Biochemist: The starting design is a nanobody against an acylphosphatase from Eubacteriales.

Target: MKRYYIIVEGRVQGVGFRYFVQSIAAGYGLTGWVRNLENGMVDMEVQGEDALIHKFMTAVRKGNHFIRVEDYSMKPIALGVDSKFKIKY

Nanobody: DVQLVESGGGLVQPGGSLRLSCAASGRTFSIRQMGWFRQAPGKEREFIGAIGWKSGTTYYALSEKGRFTISRDNSKNTLYLQMNSLRPEDTAVYYCAAATLLTDASRFKGDYWGQGTLVTVSS

The two are predicted to dock like this:
């Protein structure tokens, strides 16, 4: 069980990215949240089994026709309490 | 270990322009973000803006009025600050900083800093 703070940049706002992230996280049983930042980046906290978090991140970085992740960073953080993966506004 | 060296500071008249450079060396592959700060005498250090090192996307402080432009040249590991329409209140020591993690603009913290280059705007 691990938790990460992740921030991404690229074509990630206004292209359905937060819903894309939420869908992948739910599919892997991961918990946490994803949020748009004022500067156009997106940040998130993701918690679950470490191998599944890495698969999640691979899928997120792959993107889709509208979504392009150009760079990202991940930092391990303390475990939190979440019941699901939410979009934060 | 990343070393940063600013250059291009000097004396300039009000309304003039100046381009600052910041050359990065050492473990530059670890850089995710670079940015510019300034510190006027007796004032706190002020964030100007940052650039995503891989993406080239720029992020400016909310107080920035569009007179300054940040760019980079990855082939030279060099960050630039183009300053136009300079005013006496732009007089400060300008610092380059590099970070090994992405952050939003309000939370940009440099892991490595240059020594600074002095810009003086005066008649």
């Amino acid at each position: 069980m691990k938790r990460y703070y992740i921030i991404v940049e690229g074509r990630v706002q206004g292209v359905g990215f937060r819903y894309f992230v939420q869908s992948i996280a739910a599919g892997y049983g991961l918990t946490g949240w994803v949020r748009n930042l004022e500067n156009g980046m997106v940040d998130m906290e993701v918690q679950g089994e470490d191998a599944l978090i890495h698969k999640f991140m691979t899928a997120v970085r792959k993107g889709n026709h509208f979504i392009r992740v150009e760079d990202y960073s991940m930092k391990p953080i303390a475990l939190g309490v979440d019941s699901k993966f939410k979009i934060k506004y | 270990d990343v070393q940063l060296v600013e250059s291009g500071g000097g004396l300039v008249q009000p309304g003039g322009s100046l381009r600052l450079s910041c050359a990065a060396s050492g473990r530059t592959f670890s850089i995710r973000q670079m940015g510019w700060f300034r510190q006027a005498p007796g004032k706190e250090r002020e964030f100007i803006g940052a650039i995503g090192w891989k993406s080239g996307t720029t992020y400016y402080a909310l107080s920035e009025k569009g007179r300054f432009t940040i760019s980079r040249d990855n082939s030279k590991n060099t960050l630039y600050l183009q300053m136009n329409s300079l005013r006496p209140e732009d007089t400060a020591v300008y610092y380059c900083a590099a970070a090994t993690l992405l952050t939003d603009a309000s939370r940009f913290k440099g892991d490595y800093w240059g020594q600074g280059t002095l810009v003086t705007v005066s008649s």

How does it sit?

Structural biologist: It lies across the target's strands. Every structure here is modelled, and every verdict on binding is a prediction, not a measurement. Numbering runs sequentially along each chain, without an antibody scheme.

In CDR1, Arg32 forms a salt bridge with target Asp71. In CDR2, Lys54 rests against that same aspartate, while Ser55 and Tyr59 hydrogen-bond to target Glu9. In CDR3, Leu101 and Leu102 meet the strand carrying target Ser73.

Biochemist: The first round is Leu102Asp. What does the leucine touch, and what happens?

Structural biologist: It contacts target Ile7, Glu9, Asp71, Tyr72 and Ser73, with a backbone hydrogen bond to Ser73. The swap ranks worse and yields no reliable pose. A carboxylate probably suits neither the greasy isoleucine nor the two acids.

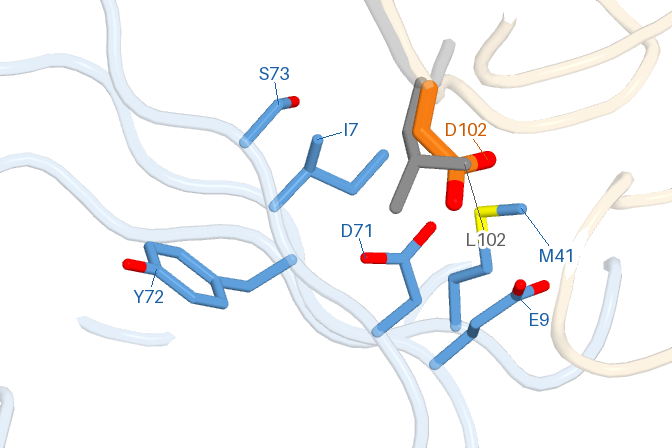
Leu102Asp overlaid on the earlier pose, with the old side chain gray, the new one orange, and target residues including Ile7, Glu9 and Asp71 blue. The close-ups each come from a single predicted structure, whose polar contacts are dashed; the text counts only contacts that most of the models share.

Biochemist: What about Arg32Tyr, at the salt bridge to target Asp71?

Structural biologist: That is predicted to diminish binding, so arginine stays. The variant cannot be placed with confidence, but losing the charge pair is a plausible cause.

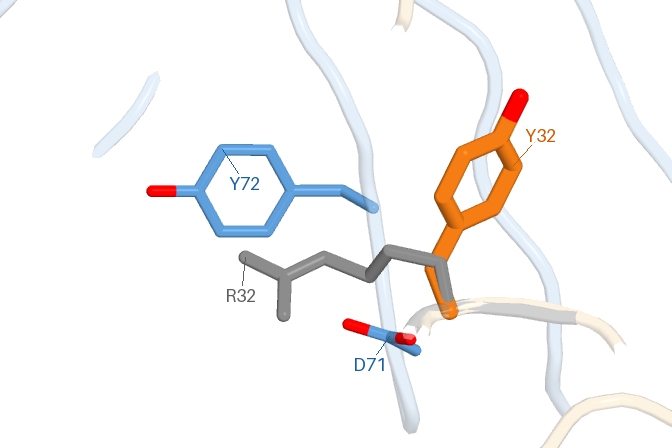
Arg32Tyr overlaid on the earlier pose, beside target Asp71 and Tyr72.

Biochemist: Binder Tyr59 bonds to target Glu9 and leans on Asn39 and Met41. How does Tyr59Arg fare?

Structural biologist: It ranks about the same and is not kept. Arginine retains only the Asn39 contact. Elsewhere some packing is lost, but binder Arg32, Thr103 and Asp104 gain contacts with target Tyr72, Asn39 and Leu37, respectively, which may compensate.

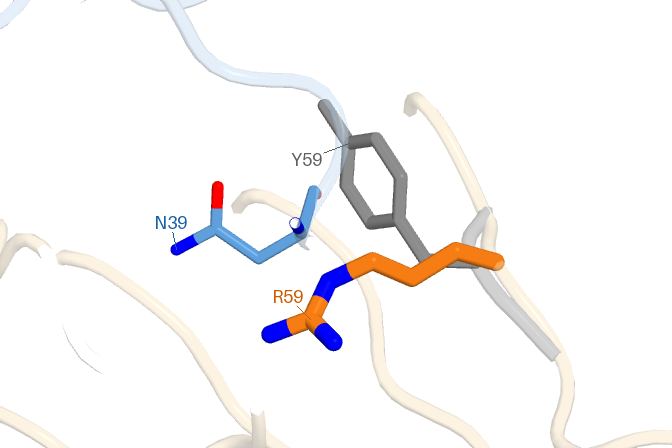
Tyr59Arg near target Asn39, with the old binder overlaid on the new pose.

Biochemist: And Ser55Asp? The serine bonds to target Glu9 and touches Glu70.

Structural biologist: It is expected to hurt, and is dropped. No dependable pose emerges, though an acid beside two glutamates would likely be repelled.

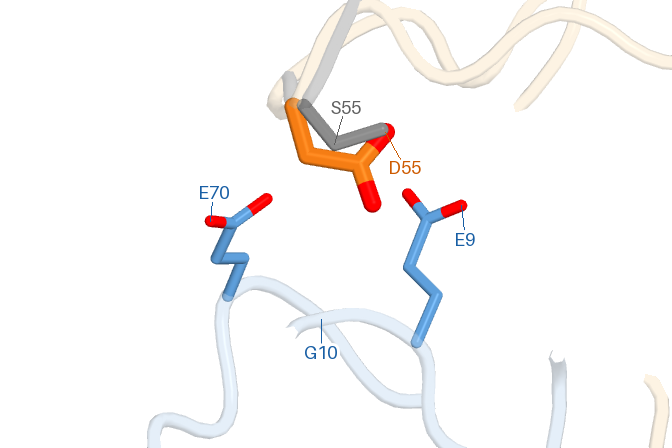
Ser55Asp superimposed on the earlier pose, near target Glu9, Gly10 and Glu70.

Biochemist: What does Ser55Phe do beside those same glutamates?

Structural biologist: The ranking is essentially unchanged, so serine remains. The phenylalanine lies against target Glu9, Gly10 and Glu70, and both it and binder Gly56 make backbone hydrogen bonds to Glu9. However, binder Tyr59 loses its Glu9 bond and Met41 contact, so gains and losses may cancel.

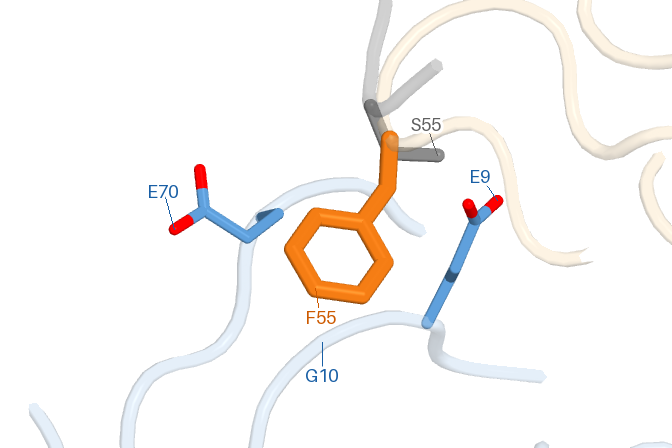
Ser55Phe with target Glu9, Gly10 and Glu70.

Biochemist: And replacing that serine with an amide, Ser55Asn?

Structural biologist: It ranks worse, with no trustworthy pose, and the starting design stands. Asparagine is neutral and the larger phenylalanine is tolerated, so neither charge nor size alone explains this position.

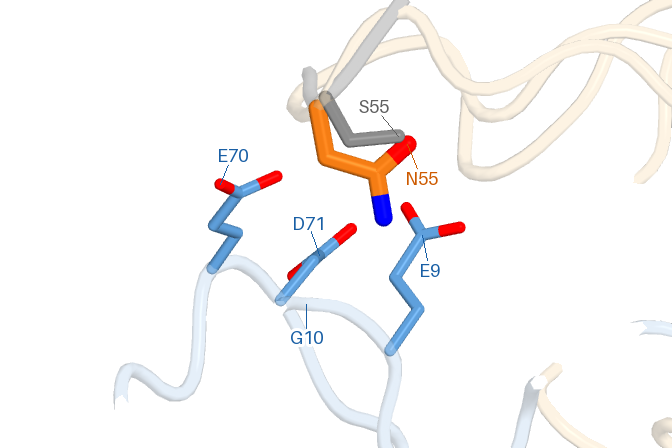
Ser55Asn overlaid on the earlier pose, near target Glu9, Glu70 and Asp71.

Biochemist: How does Arg32Lys do, opposite target Asp71?

Structural biologist: It ranks better and becomes the working design. Lysine keeps the salt bridge and adds a hydrogen bond to the backbone of target Tyr72, although binder Leu102 loses contact with Asp71. The shorter cation may fit more neatly between its two partners.

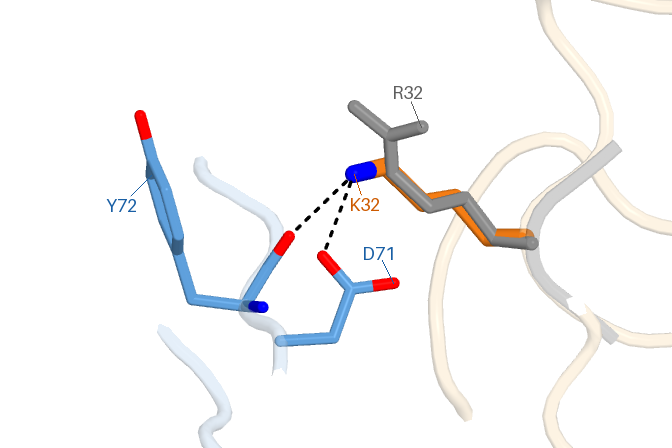
Arg32Lys with target Asp71 and Tyr72.

Biochemist: Binder Leu102 now touches target Ile7, Glu9, Met41 and Tyr72, keeping its backbone bond to Ser73. What about Leu102Glu?

Structural biologist: It is predicted to diminish binding sharply, so leucine stays. The pose is uncertain, but as with aspartate, the likely problem is burying negative charge in a partly hydrophobic patch beside Glu9.

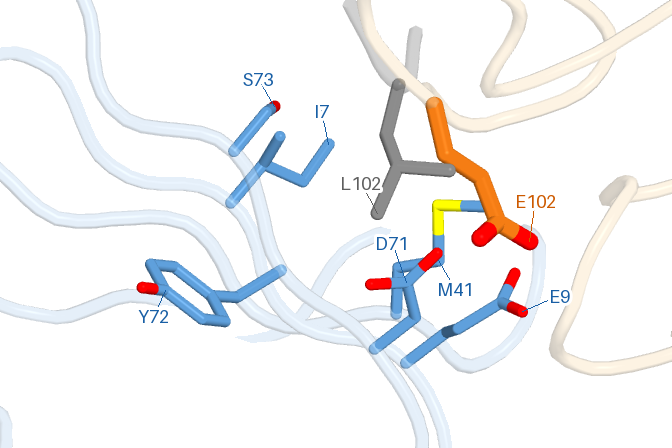
Leu102Glu superimposed on the earlier pose, among target Ile7, Glu9, Met41 and Tyr72.

Biochemist: Next is Tyr59Ala, where the tyrosine meets target Glu9, Asn39 and Met41.

Structural biologist: This ranks worse than the working design. Alanine reaches only Asn39. Binder Lys32, Leu102 and Thr103 pick up contacts, apparently too little to replace the Glu9 bond and Met41 packing.

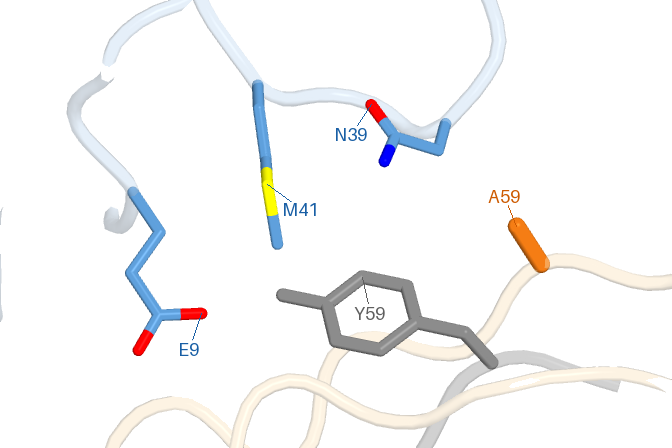
Tyr59Ala with target Glu9, Asn39 and Met41.

Biochemist: And a polar residue in that tyrosine's place, Tyr59Asn?

Structural biologist: That is also expected to hurt. The contacts match alanine's, including the gains elsewhere. Asparagine can hydrogen-bond, but seems too short to reach target Glu9.

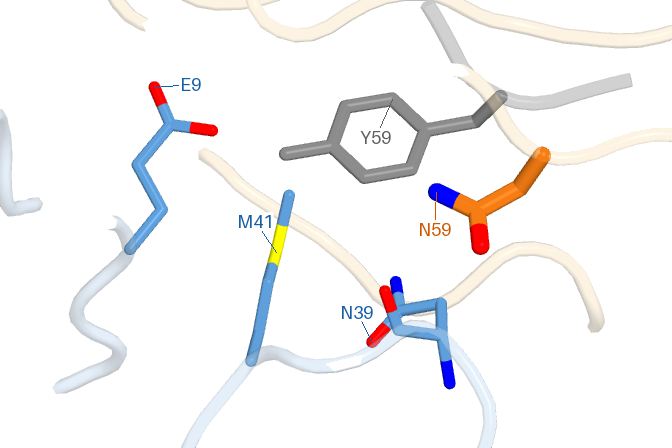
Tyr59Asn beside target Glu9, Asn39 and Met41.

Biochemist: Gly52 in CDR2 only grazes target Glu9. What comes of Gly52Glu?

Structural biologist: It ranks far worse, and glycine is retained. There is no convincing pose to inspect, but glutamate would plausibly crowd the interface and bring like charges together. The loop may also need glycine's flexibility.

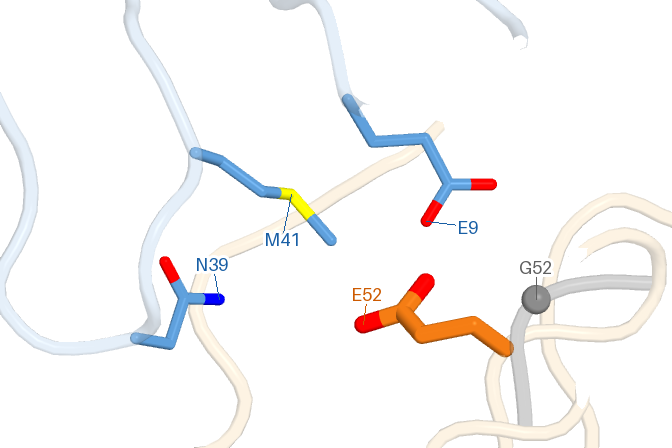
Gly52Glu with target Glu9, Asn39 and Met41.

Biochemist: What about Tyr59Leu, again facing target Glu9, Asn39 and Met41?

Structural biologist: The prediction is diminished binding, so tyrosine stays. Leucine touches Asn39 alone, while binder Leu102 gains contact with target Ser73. Hydrophobic bulk apparently cannot replace the ring's reach and hydroxyl.

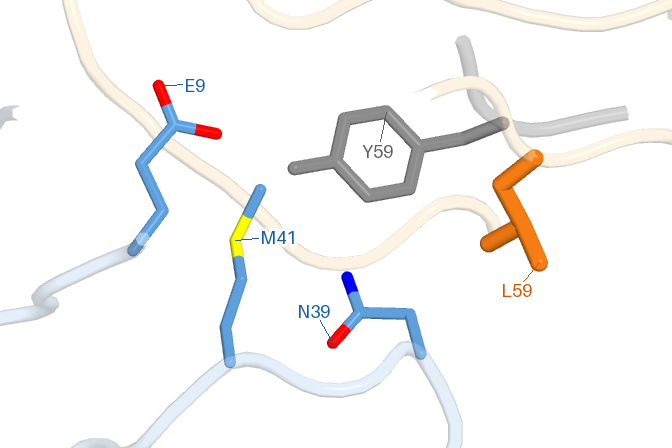
Tyr59Leu near target Glu9, Asn39 and Met41.

Biochemist: Thr103 in CDR3 lightly brushes target Ile7, Asn39 and Met41. How does Thr103Tyr rank?

Structural biologist: Better, and it joins the working design. The tyrosine skims the same residues just as lightly, so the contacts do not explain the gain.

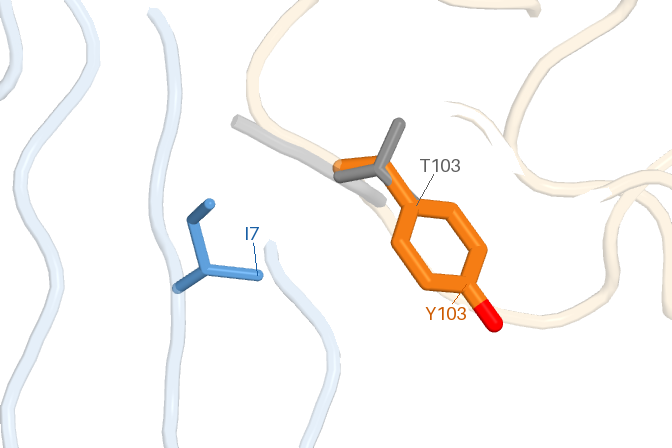
Thr103Tyr beside target Ile7.

Biochemist: On that background, what does Tyr59Lys do where the ring meets target Glu9, Asn39 and Met41?

Structural biologist: It is expected to hurt and is set aside. Lysine touches Asn39 and bonds to its backbone, but gives up Glu9 and Met41. Unlike arginine in the earlier round, it brings no gains elsewhere, which may explain the difference.

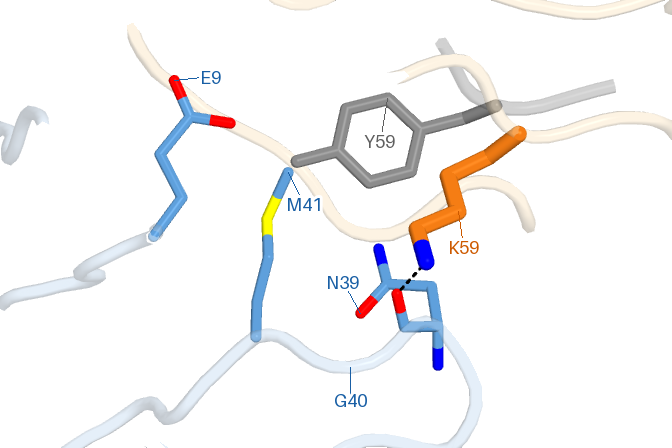
Tyr59Lys with target Glu9, Asn39, Gly40 and Met41.

Biochemist: Thr57 in CDR2 has only marginal contact with target Glu9 and Glu70. What about Thr57Arg?

Structural biologist: This swap is predicted to boost binding and is carried forward. Arginine forms a salt bridge with Glu70, lies against target Gly10 and hydrogen-bonds to its backbone. Its length probably delivers positive charge to an acid that threonine scarcely reaches.

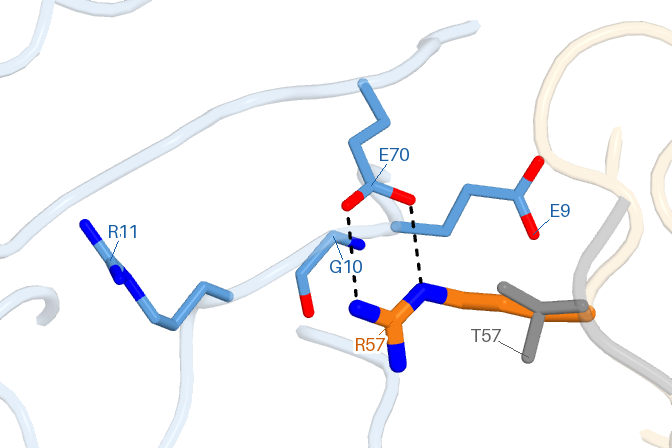
Thr57Arg with target Glu9, Gly10, Arg11 and Glu70.

Biochemist: Binder Leu101 currently rests on target Ser73 and Lys75. How does Leu101Phe compare?

Structural biologist: It ranks better and is kept. The ring holds both contacts and extends to target Tyr5, Ile7 and Met74. Binder Leu102 trades packing against Ile7 for Ser73, and binder Asp104 gains a hydrogen bond to target Asn39. A broad, flat side chain likely covers these strands more fully.

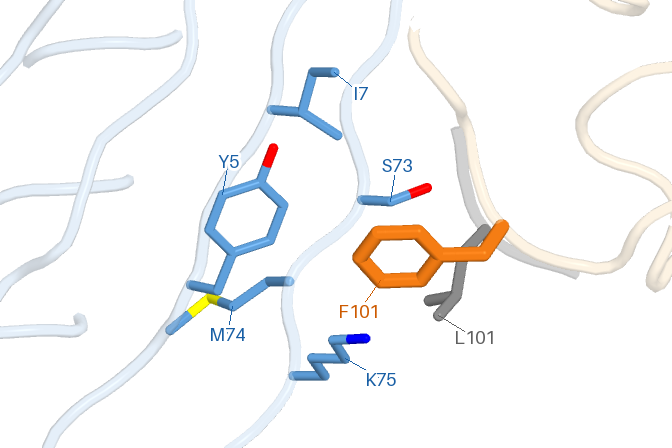
Leu101Phe with target Tyr5, Ile7, Ser73, Met74 and Lys75.

Biochemist: Which design comes out best overall?

Structural biologist: The one combining Arg32Lys, Thr57Arg, Leu101Phe and Thr103Tyr. It ranks far better than the start, with a confidently predicted interface.

Its sequence is: DVQLVESGGGLVQPGGSLRLSCAASGRTFSIKQMGWFRQAPGKEREFIGAIGWKSGRTYYALSEKGRFTISRDNSKNTLYLQMNSLRPEDTAVYYCAAATFLYDASRFKGDYWGQGTLVTVSS

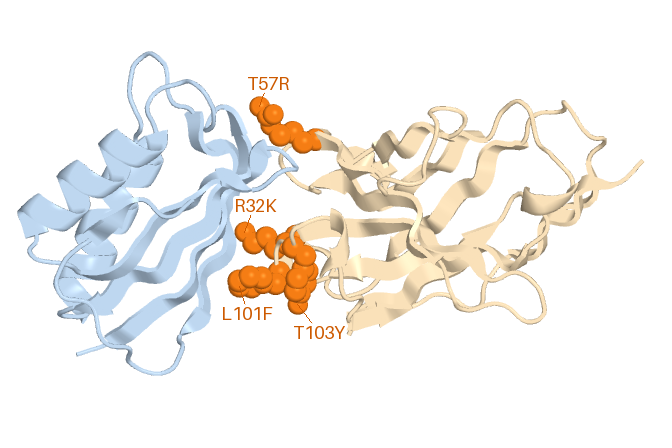
The final complex, with the target pale blue, the binder pale orange, and side chains that differ from the start as orange spheres.

Biochemist: So what does this target want from a binder?

Structural biologist: The predictions favor well-placed positive charges facing its acids: lysine at binder position 32 for target Asp71, and arginine at 57 for target Glu70. Across the strands they favor hydrophobic cover from binder Phe101 and Leu102, with tyrosine preferred to threonine at 103 for unclear reasons.

At binder position 59, tyrosine combines a bond to target Glu9 with packing against Asn39 and Met41. Arginine roughly matches it, whereas alanine, asparagine, leucine and lysine fall short. At 55, serine supplies another bond to Glu9, and phenylalanine is tolerated but asparagine is disfavored.

The predictions argue against trading the charge at 32 for tyrosine, and above all against acids at binder positions 52, 55 and 102, each of which lies close to the target's Glu9.